The starting design was a 94-residue minibinder that laid a strand along a strand of its target, 4-hydroxybenzoyl-CoA thioesterase from Sutterellaceae, and rested a helix against a target helix. All structures and binding effects described here came from computation rather than experiment.

Target sequence: MPTPISQEFIWSARVYFEDTDAGGVVYHASYLKFFERARTEFLRSLGWSQNALLEMKTCAFVVSDLSIQFKRPAKLDDELEIRSTLKSLRRASFVFDQRAYKGETLMTAAEVRVVCIDPLKGVPTAIPSPIFETIEKLLLVNPNATE

Starting binder: GDDDISSEEVKKALKKLKKIAKKLRKKGKKNFTLNLKGFTDEEAIDIAMAVGSKNPKEFEKGLKFLERLYKKVEKGEVSPSKLFFLLEAFEKNA

Predicted structure:
């Protein structure tokens, strides 16, 4: 029963014109797009593509809490490394710690709580067991995963 | 509950949201903490445009999202609590 040692999921994005203002500085909203894509790819790497999540029909993941700190501006043509880790797990939600790096420089940091919502009723509902159990296993090897 | 919230209160909440968004944009605040409830990632992106974008077209898109949310609440398609939770999130950053 070996558990992966890697606690960080890494996804990279190149900054394009569409991500920047007229001066070539990355929009604040663009970091949220990069973080969302990284979370999407994280779930895909665990076996839950966007199509698989859509077919579930009993759980839609939405943002419940978002904390974001814009520390340094990234610019056009920068390559950003988005580093995502799991921080905590509850019955209906879990938390990402997400950081955008240019090389060794931290550009933006975010903490994102994602909640499973019943798409018909719009209320929180339990995370489906296969997803919950996978996240739980990953958190058991992460020494920073406390509530 | 939600059924007791008047149309006037919902309209007033929209006006407050837009006022705060303009204030935050003028302040040039770099650090934001948004405690969102029940918003998708796409919606969160639109909200961030309302509070943090220096691009006028993106700011306008953010404000248009706030208008669309208000209209859905007015039509009964979305709970008024979603709009008031967003107002709380904006007020914490003002």
């Amino acid at each position: 029963m070996p558990t992966p040692i890697s606690q960080e999921f890494i996804w990279s994005a190149r900054v394009y014109f569409e991500d920047t203002d007229a001066g070539g500085v990355v929009y604040h909203a663009s970091y949220l797009k990069f973080f969302e894509r990284a979370r999407t790819e994280f779930l895909r790497s665990l076996g839950w593509s966007q199509n698989a999540l859509l077919e579930m029909k009993t759980c839609a993941f939405v943002v419940s809490d978002l904390s974001i700190q814009f520390k340094r501006p990234a610019k056009l043509d920068d390559e950003l490394e988005i580093r995502s880790t799991l921080k905590s797990l509850r019955r209906a939600s879990f938390v990402f710690d997400q950081r955008a790096y240019k090389g060794e420089t931290l550009m933006t940091a975010a903490e994102v709580r994602v909640v499973c919502i019943d798409p018909l009723k719009g209320v929180p509902t339990a995370i489906p067991s296969p997803i919950f159990e996978t996240i739980e296993k990953l958190l058991l090897v992460n020494p920073n995963a406390t509530e | 509950g939600d059924d007791d919230i008047s149309s006037e209160e919902v309209k007033k909440a929209l006006k407050k949201l837009k006022k705060i968004a303009k204030k935050l944009r003028k302040k040039g605040k770099k650090n934001f903490t948004l405690n969102l409830k029940g918003f998708t990632d796409e919606e969160a992106i639109d909200i961030a445009m309302a509070v943090g974008s220096k691009n006028p077209k993106e700011f306008e898109k953010g404000l248009k999202f706030l208008e669309r949310l208000y209209k859905k609440v007015e039509k009964g398609e979305v709970s008024p609590s979603k709009l008031f939770f967003l107002l709380e999130a904006f007020e914490k950053n003002a």

Binder Lys30, Phe32 and Leu34 formed backbone hydrogen bonds with target Phe70, Ile68 and Leu66, respectively, and binder Leu36 and Lys37 with target Ser64. Binder Ile45, Ala48 and Met49 covered target Ala29, Leu32 and Lys33. Binder Asp41 made a salt bridge with target Arg39 while lying near target Glu36.

The first mutant, N31E/D41N/L63M, was predicted to strengthen binding greatly and became the baseline. Binder Asn41 gave up the salt bridge but hydrogen-bonded to both target Glu36 and Arg39, plausibly relieving repulsion between acids. Binder residue 31 moved from target Gln69 to Lys71, and the strand pairing slid, joining binder Phe32 to target Phe70 and binder Leu34 to target Ile68. Binder residue 63 made no consistent contact before or after. The mutations' contributions could not be separated.

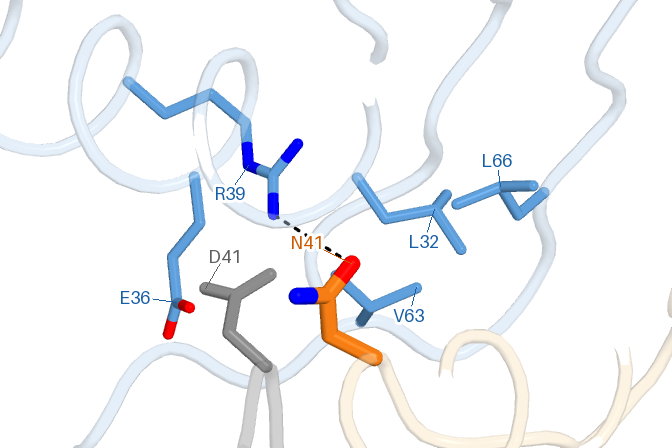
D41N near target Glu36, Arg39 and Val63, with the old side chain gray, the new one orange and target residues blue. Each close-up shows one of several predicted models, with close polar atoms joined by dashes; a bond that most other predictions lack is treated as absent in the text.

E31G/L34Y/L36P was predicted to weaken binding sharply. In the baseline, binder Leu34 and Leu36 paired with target Ile68 and Leu66; the mutant could not be placed reliably. Proline lacks a backbone hydrogen-bond donor and glycine adds flexibility, so either may have undermined the pairing.

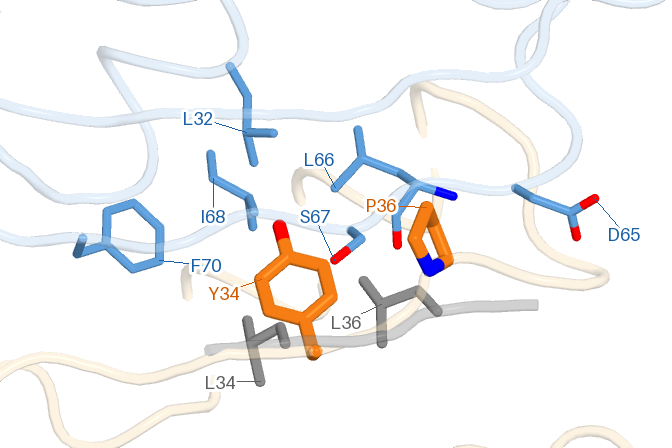
L34Y and L36P, overlaid on the baseline pose, near target Leu66 and Ile68.

For F32W/L34R/G52N, predicted binding was much weaker. Binder Phe32 had nestled against target His28 and Phe70, and the binder Gly52 backbone had bonded to that histidine. No dependable pose emerged, although added bulk and a charge near hydrophobic target Ile68 were possible causes.

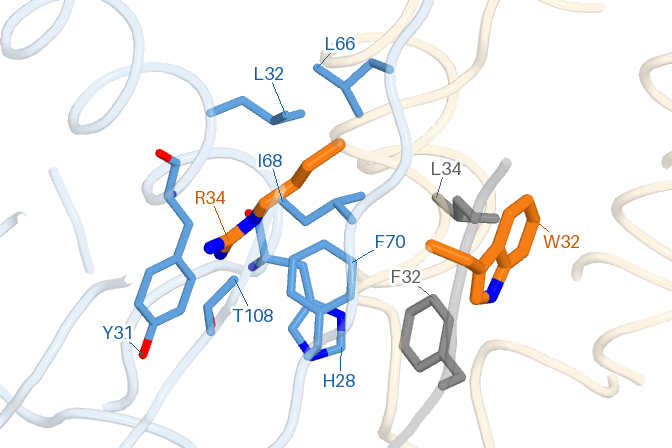
F32W and L34R, overlaid on the baseline pose, near target His28, Ile68 and Phe70.

Pairing T40V with A44L was predicted to weaken binding greatly. Binder Thr40 had only grazed target Val63, as binder Ala44 had target Leu32 and Leu66. These light contacts explained little, and the mutant's placement was uncertain.

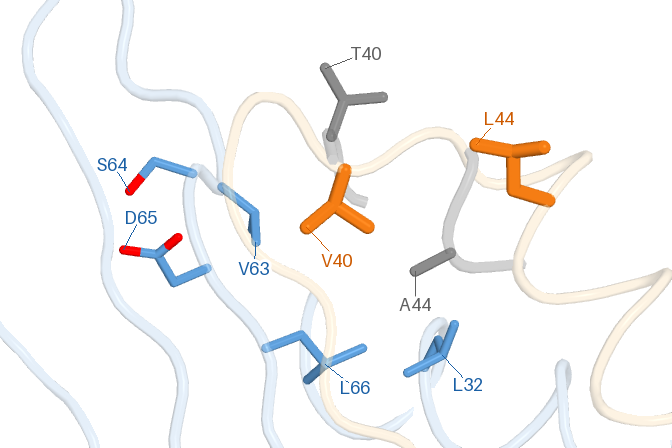
T40V and A44L near target Leu32, Val63 and Leu66.

T33L/E42N/A44F substantially weakened predicted binding. Binder Leu33 leaned on target Ser67, Asn42 removed a negative charge near target Glu36, and Phe44 reached target Val63, Ser64 and Leu66. Despite these apparent gains, the binder shifted, and its Phe32 left target His28 and re-paired with target Ile68. Together with the preceding mutant, this suggested limited room at binder position 44.

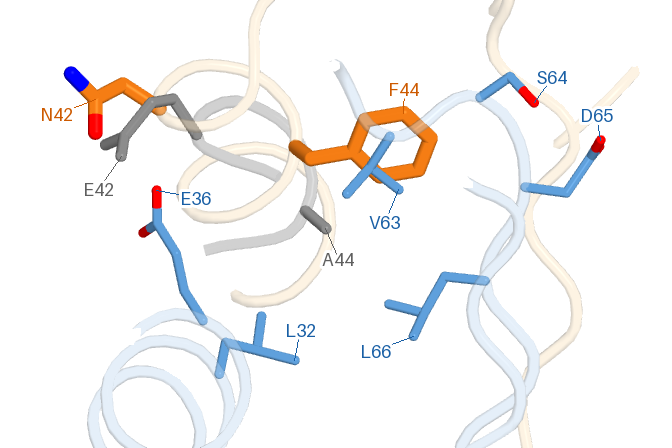
A44F and E42N near target Glu36, Val63 and Leu66.

With G38Q/G52H, binding was predicted to weaken severely, and the pose was unresolved. Both binder glycines had bonded through their backbones, Gly38 to target Ser64 and Asp65, and Gly52 to target His28. Side chains may have obstructed these close approaches or disfavored the loop shapes.

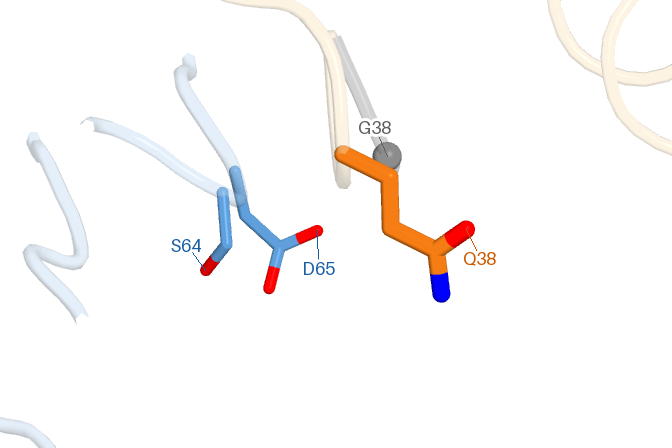
G38Q, overlaid on the baseline pose, beside target Ser64 and Asp65.

K30Q/N41M was predicted to weaken binding considerably. Binder residue 30 stayed in marginal contact. Binder Met41 lay against target Leu32 and Val63 but lost the hydrogen bonds to target Glu36 and Arg39, while the adjoining binder loop lost bonds to target Ser64 and Asp65. Hydrophobic packing seemed a poor substitute for these polar contacts.

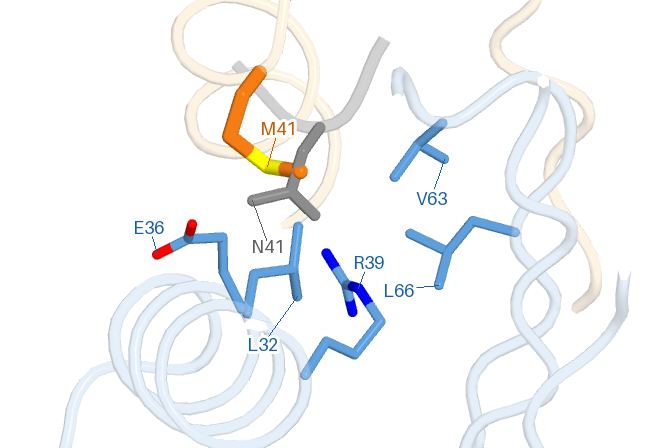
N41M among target Leu32, Glu36, Arg39 and Val63.

The T33I/T40V mutant had far weaker predicted binding and no trustworthy pose. Binder Thr33 had brushed target Ser67 through Gln69, and binder Thr40 target Val63. Both replacements kept threonine's branching but removed its hydroxyl, hinting at a role for polarity that the contacts did not reveal.

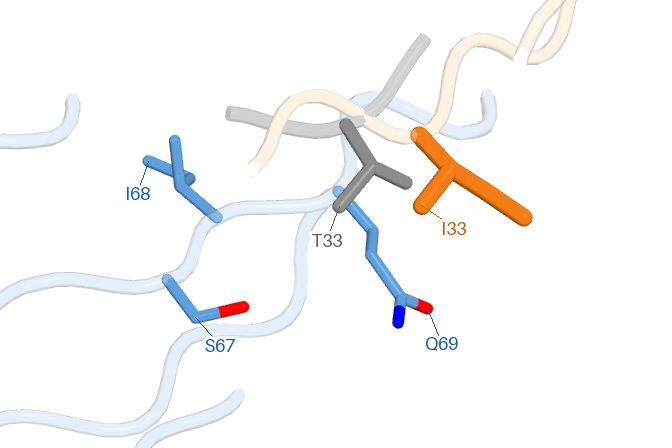
T33I beside target Ser67, Ile68 and Gln69.

Combining F32Y, L34V and T40W was predicted to weaken binding greatly. It added a hydroxyl to the binder ring that had met target His28 and Phe70, shortened the side chain opposite target Ile68, and introduced bulk near target Val63. Without a reliable pose, the cause remained open.

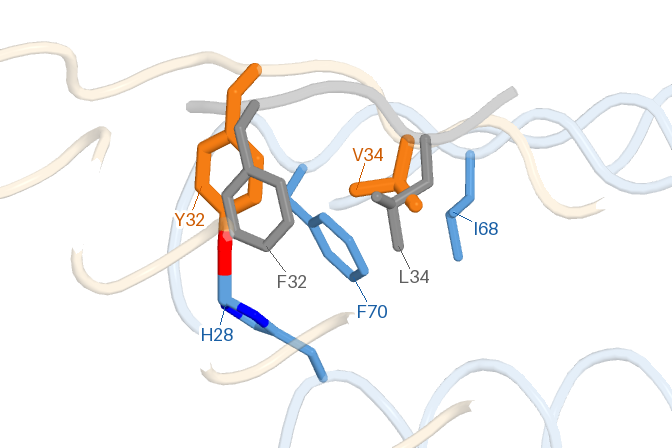
F32Y and L34V near target His28, Ile68 and Phe70.

K30L/L36Y steeply weakened predicted binding and left the binder's position in doubt. Binder Lys30 had skimmed target Phe70 through Arg72, while binder Leu36 had paired with target Leu66. A tyrosine ring may have fitted poorly beside that pairing.

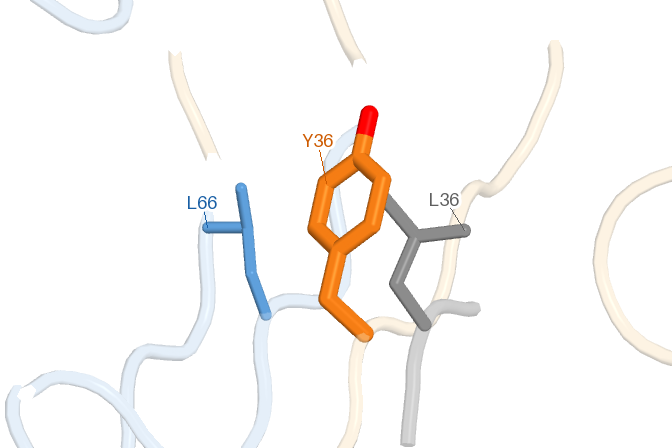
L36Y beside target Leu66.

For K37M/E58F, a large weakening of binding was predicted. Binder Lys37 had lightly touched target Ser64 and Asp65, and binder Glu58 had rested on target Tyr27. The new contacts could not be determined, but these sites may have preferred charged side chains to hydrophobic ones.

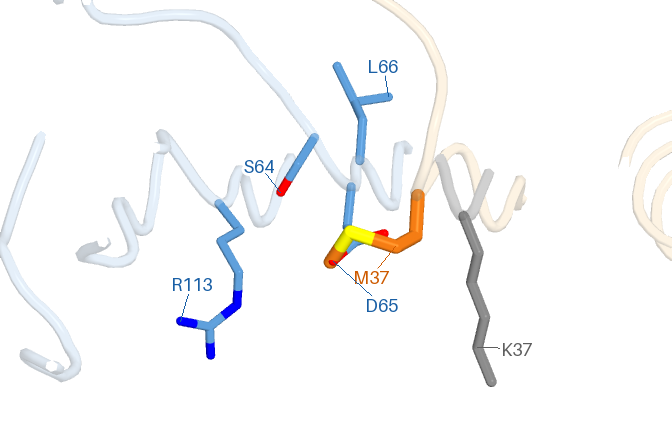
K37M, overlaid on the baseline pose, near target Ser64 and Asp65.

T40I/M49Y/E58L was predicted to weaken binding by a wide margin, with no credible pose. Binder Met49 had covered target Ala29, where a rigid ring may have been harder to accommodate. Losing the polar binder side chains beside target Val63 and Tyr27 was another possible explanation.

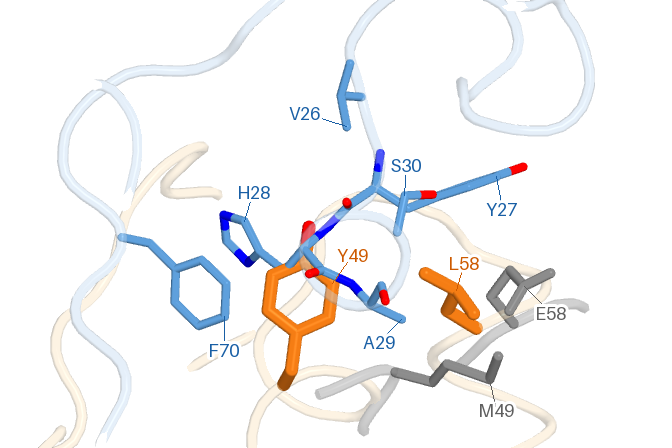
M49Y and E58L, overlaid on the baseline pose, near target Tyr27, His28 and Ala29.

Introducing L34K with K37H greatly weakened predicted binding. Whether binder residue 34 still paired with target Ile68 was unclear, as the pose was uncertain. Backbone bonding alone would not require leucine, so its size and hydrophobicity may have helped seat the strand, though it was never changed alone.

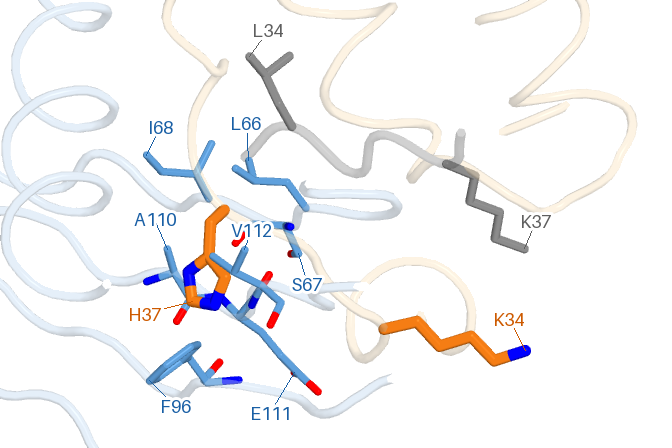
L34K and K37H, overlaid on the baseline pose, near target Leu66, Ile68 and Phe96.

A48V/N55D was predicted to strengthen binding greatly, and both mutations entered the baseline. Binder Val48 kept alanine's contacts with target His28 and Ala29 and also reached target Leu32 and Phe70, consistent with better filling of a hydrophobic space. Binder Asp55 retained asparagine's hydrogen bond and packing with target Tyr27, and the binder Lys30 backbone gained a bond to target His28. The contacts pointed toward valine, but no mutant isolated it.

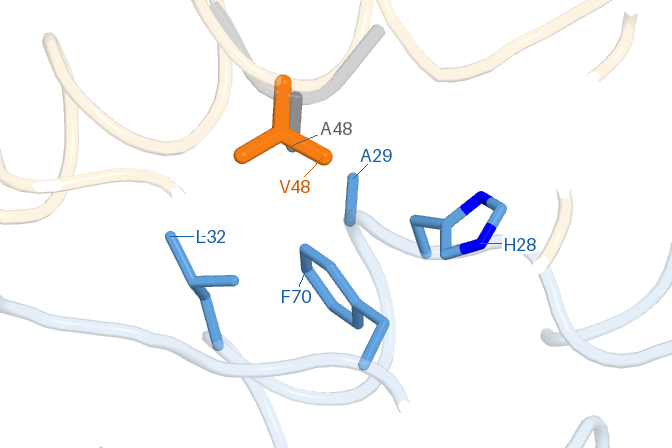
A48V among target His28, Ala29, Leu32 and Phe70.

On that baseline, E31Q/F90V was predicted to strengthen binding and was carried forward. Binder residue 31 moved from target Lys71 to Gln69 as the pose shifted. Binder Lys30 and Phe32 regained their starting backbone partners, target Phe70 and Ile68, and left target His28, while binder Thr33 hydrogen-bonded to target Ser67. Binder residue 90 had no consistent target contact in either form. Removing the charge beside target Lys71 may have permitted the shift, but an indirect effect of F90V could not be excluded.

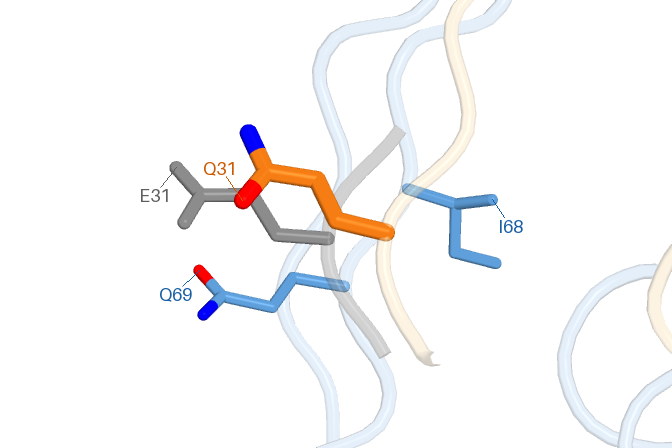
E31Q near target Ile68 and Gln69, with the previous binder overlaid on the new pose.

This mutant was the best design overall, carrying N31Q, D41N, A48V, N55D, L63M and F90V. It was predicted to bind far more strongly than the start, through a confidently modelled interface.

Final binder: GDDDISSEEVKKALKKLKKIAKKLRKKGKKQFTLNLKGFTNEEAIDIVMAVGSKDPKEFEKGMKFLERLYKKVEKGEVSPSKLFFLLEAVEKNA

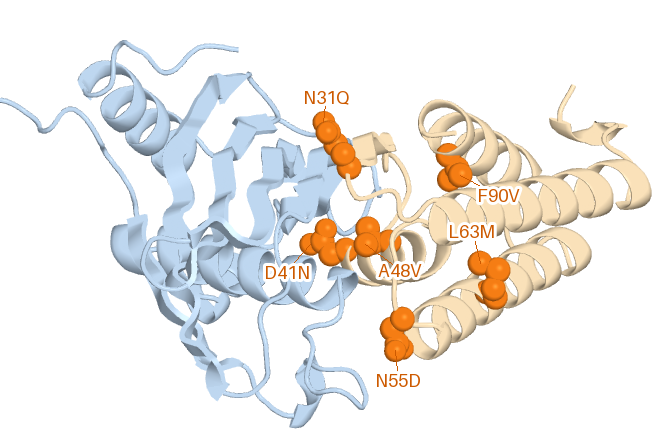
The final complex, with the target pale blue, the binder pale orange and side chains that differ from the start as orange spheres.

The predictions favored a binder whose residues 30 to 37 paired with the target backbone from Phe70 to Ser64, with phenylalanine at 32, leucines at 34 and 36, and polar side chains at 31 and 33. On the binder helix, they favored a neutral amide at 41, which finally bonded to the backbone of target Phe61 and Val63, a small residue at 44, and hydrophobic Ile45, Val48 and Met49 over target Ala29, Leu32 and Lys33. Polar binder residues 55 and 58 met target Tyr27, although Asp55 ended near the like charge of target Asp21.

The predictions disfavored mutants that replaced binder Gly38, Gly52 or the paired leucines, enlarged binder residues 32, 44 or 49, or put hydrophobic side chains at binder positions 33, 40, 41 or 58. Because every mutant combined mutations, these single-position preferences remained inferences.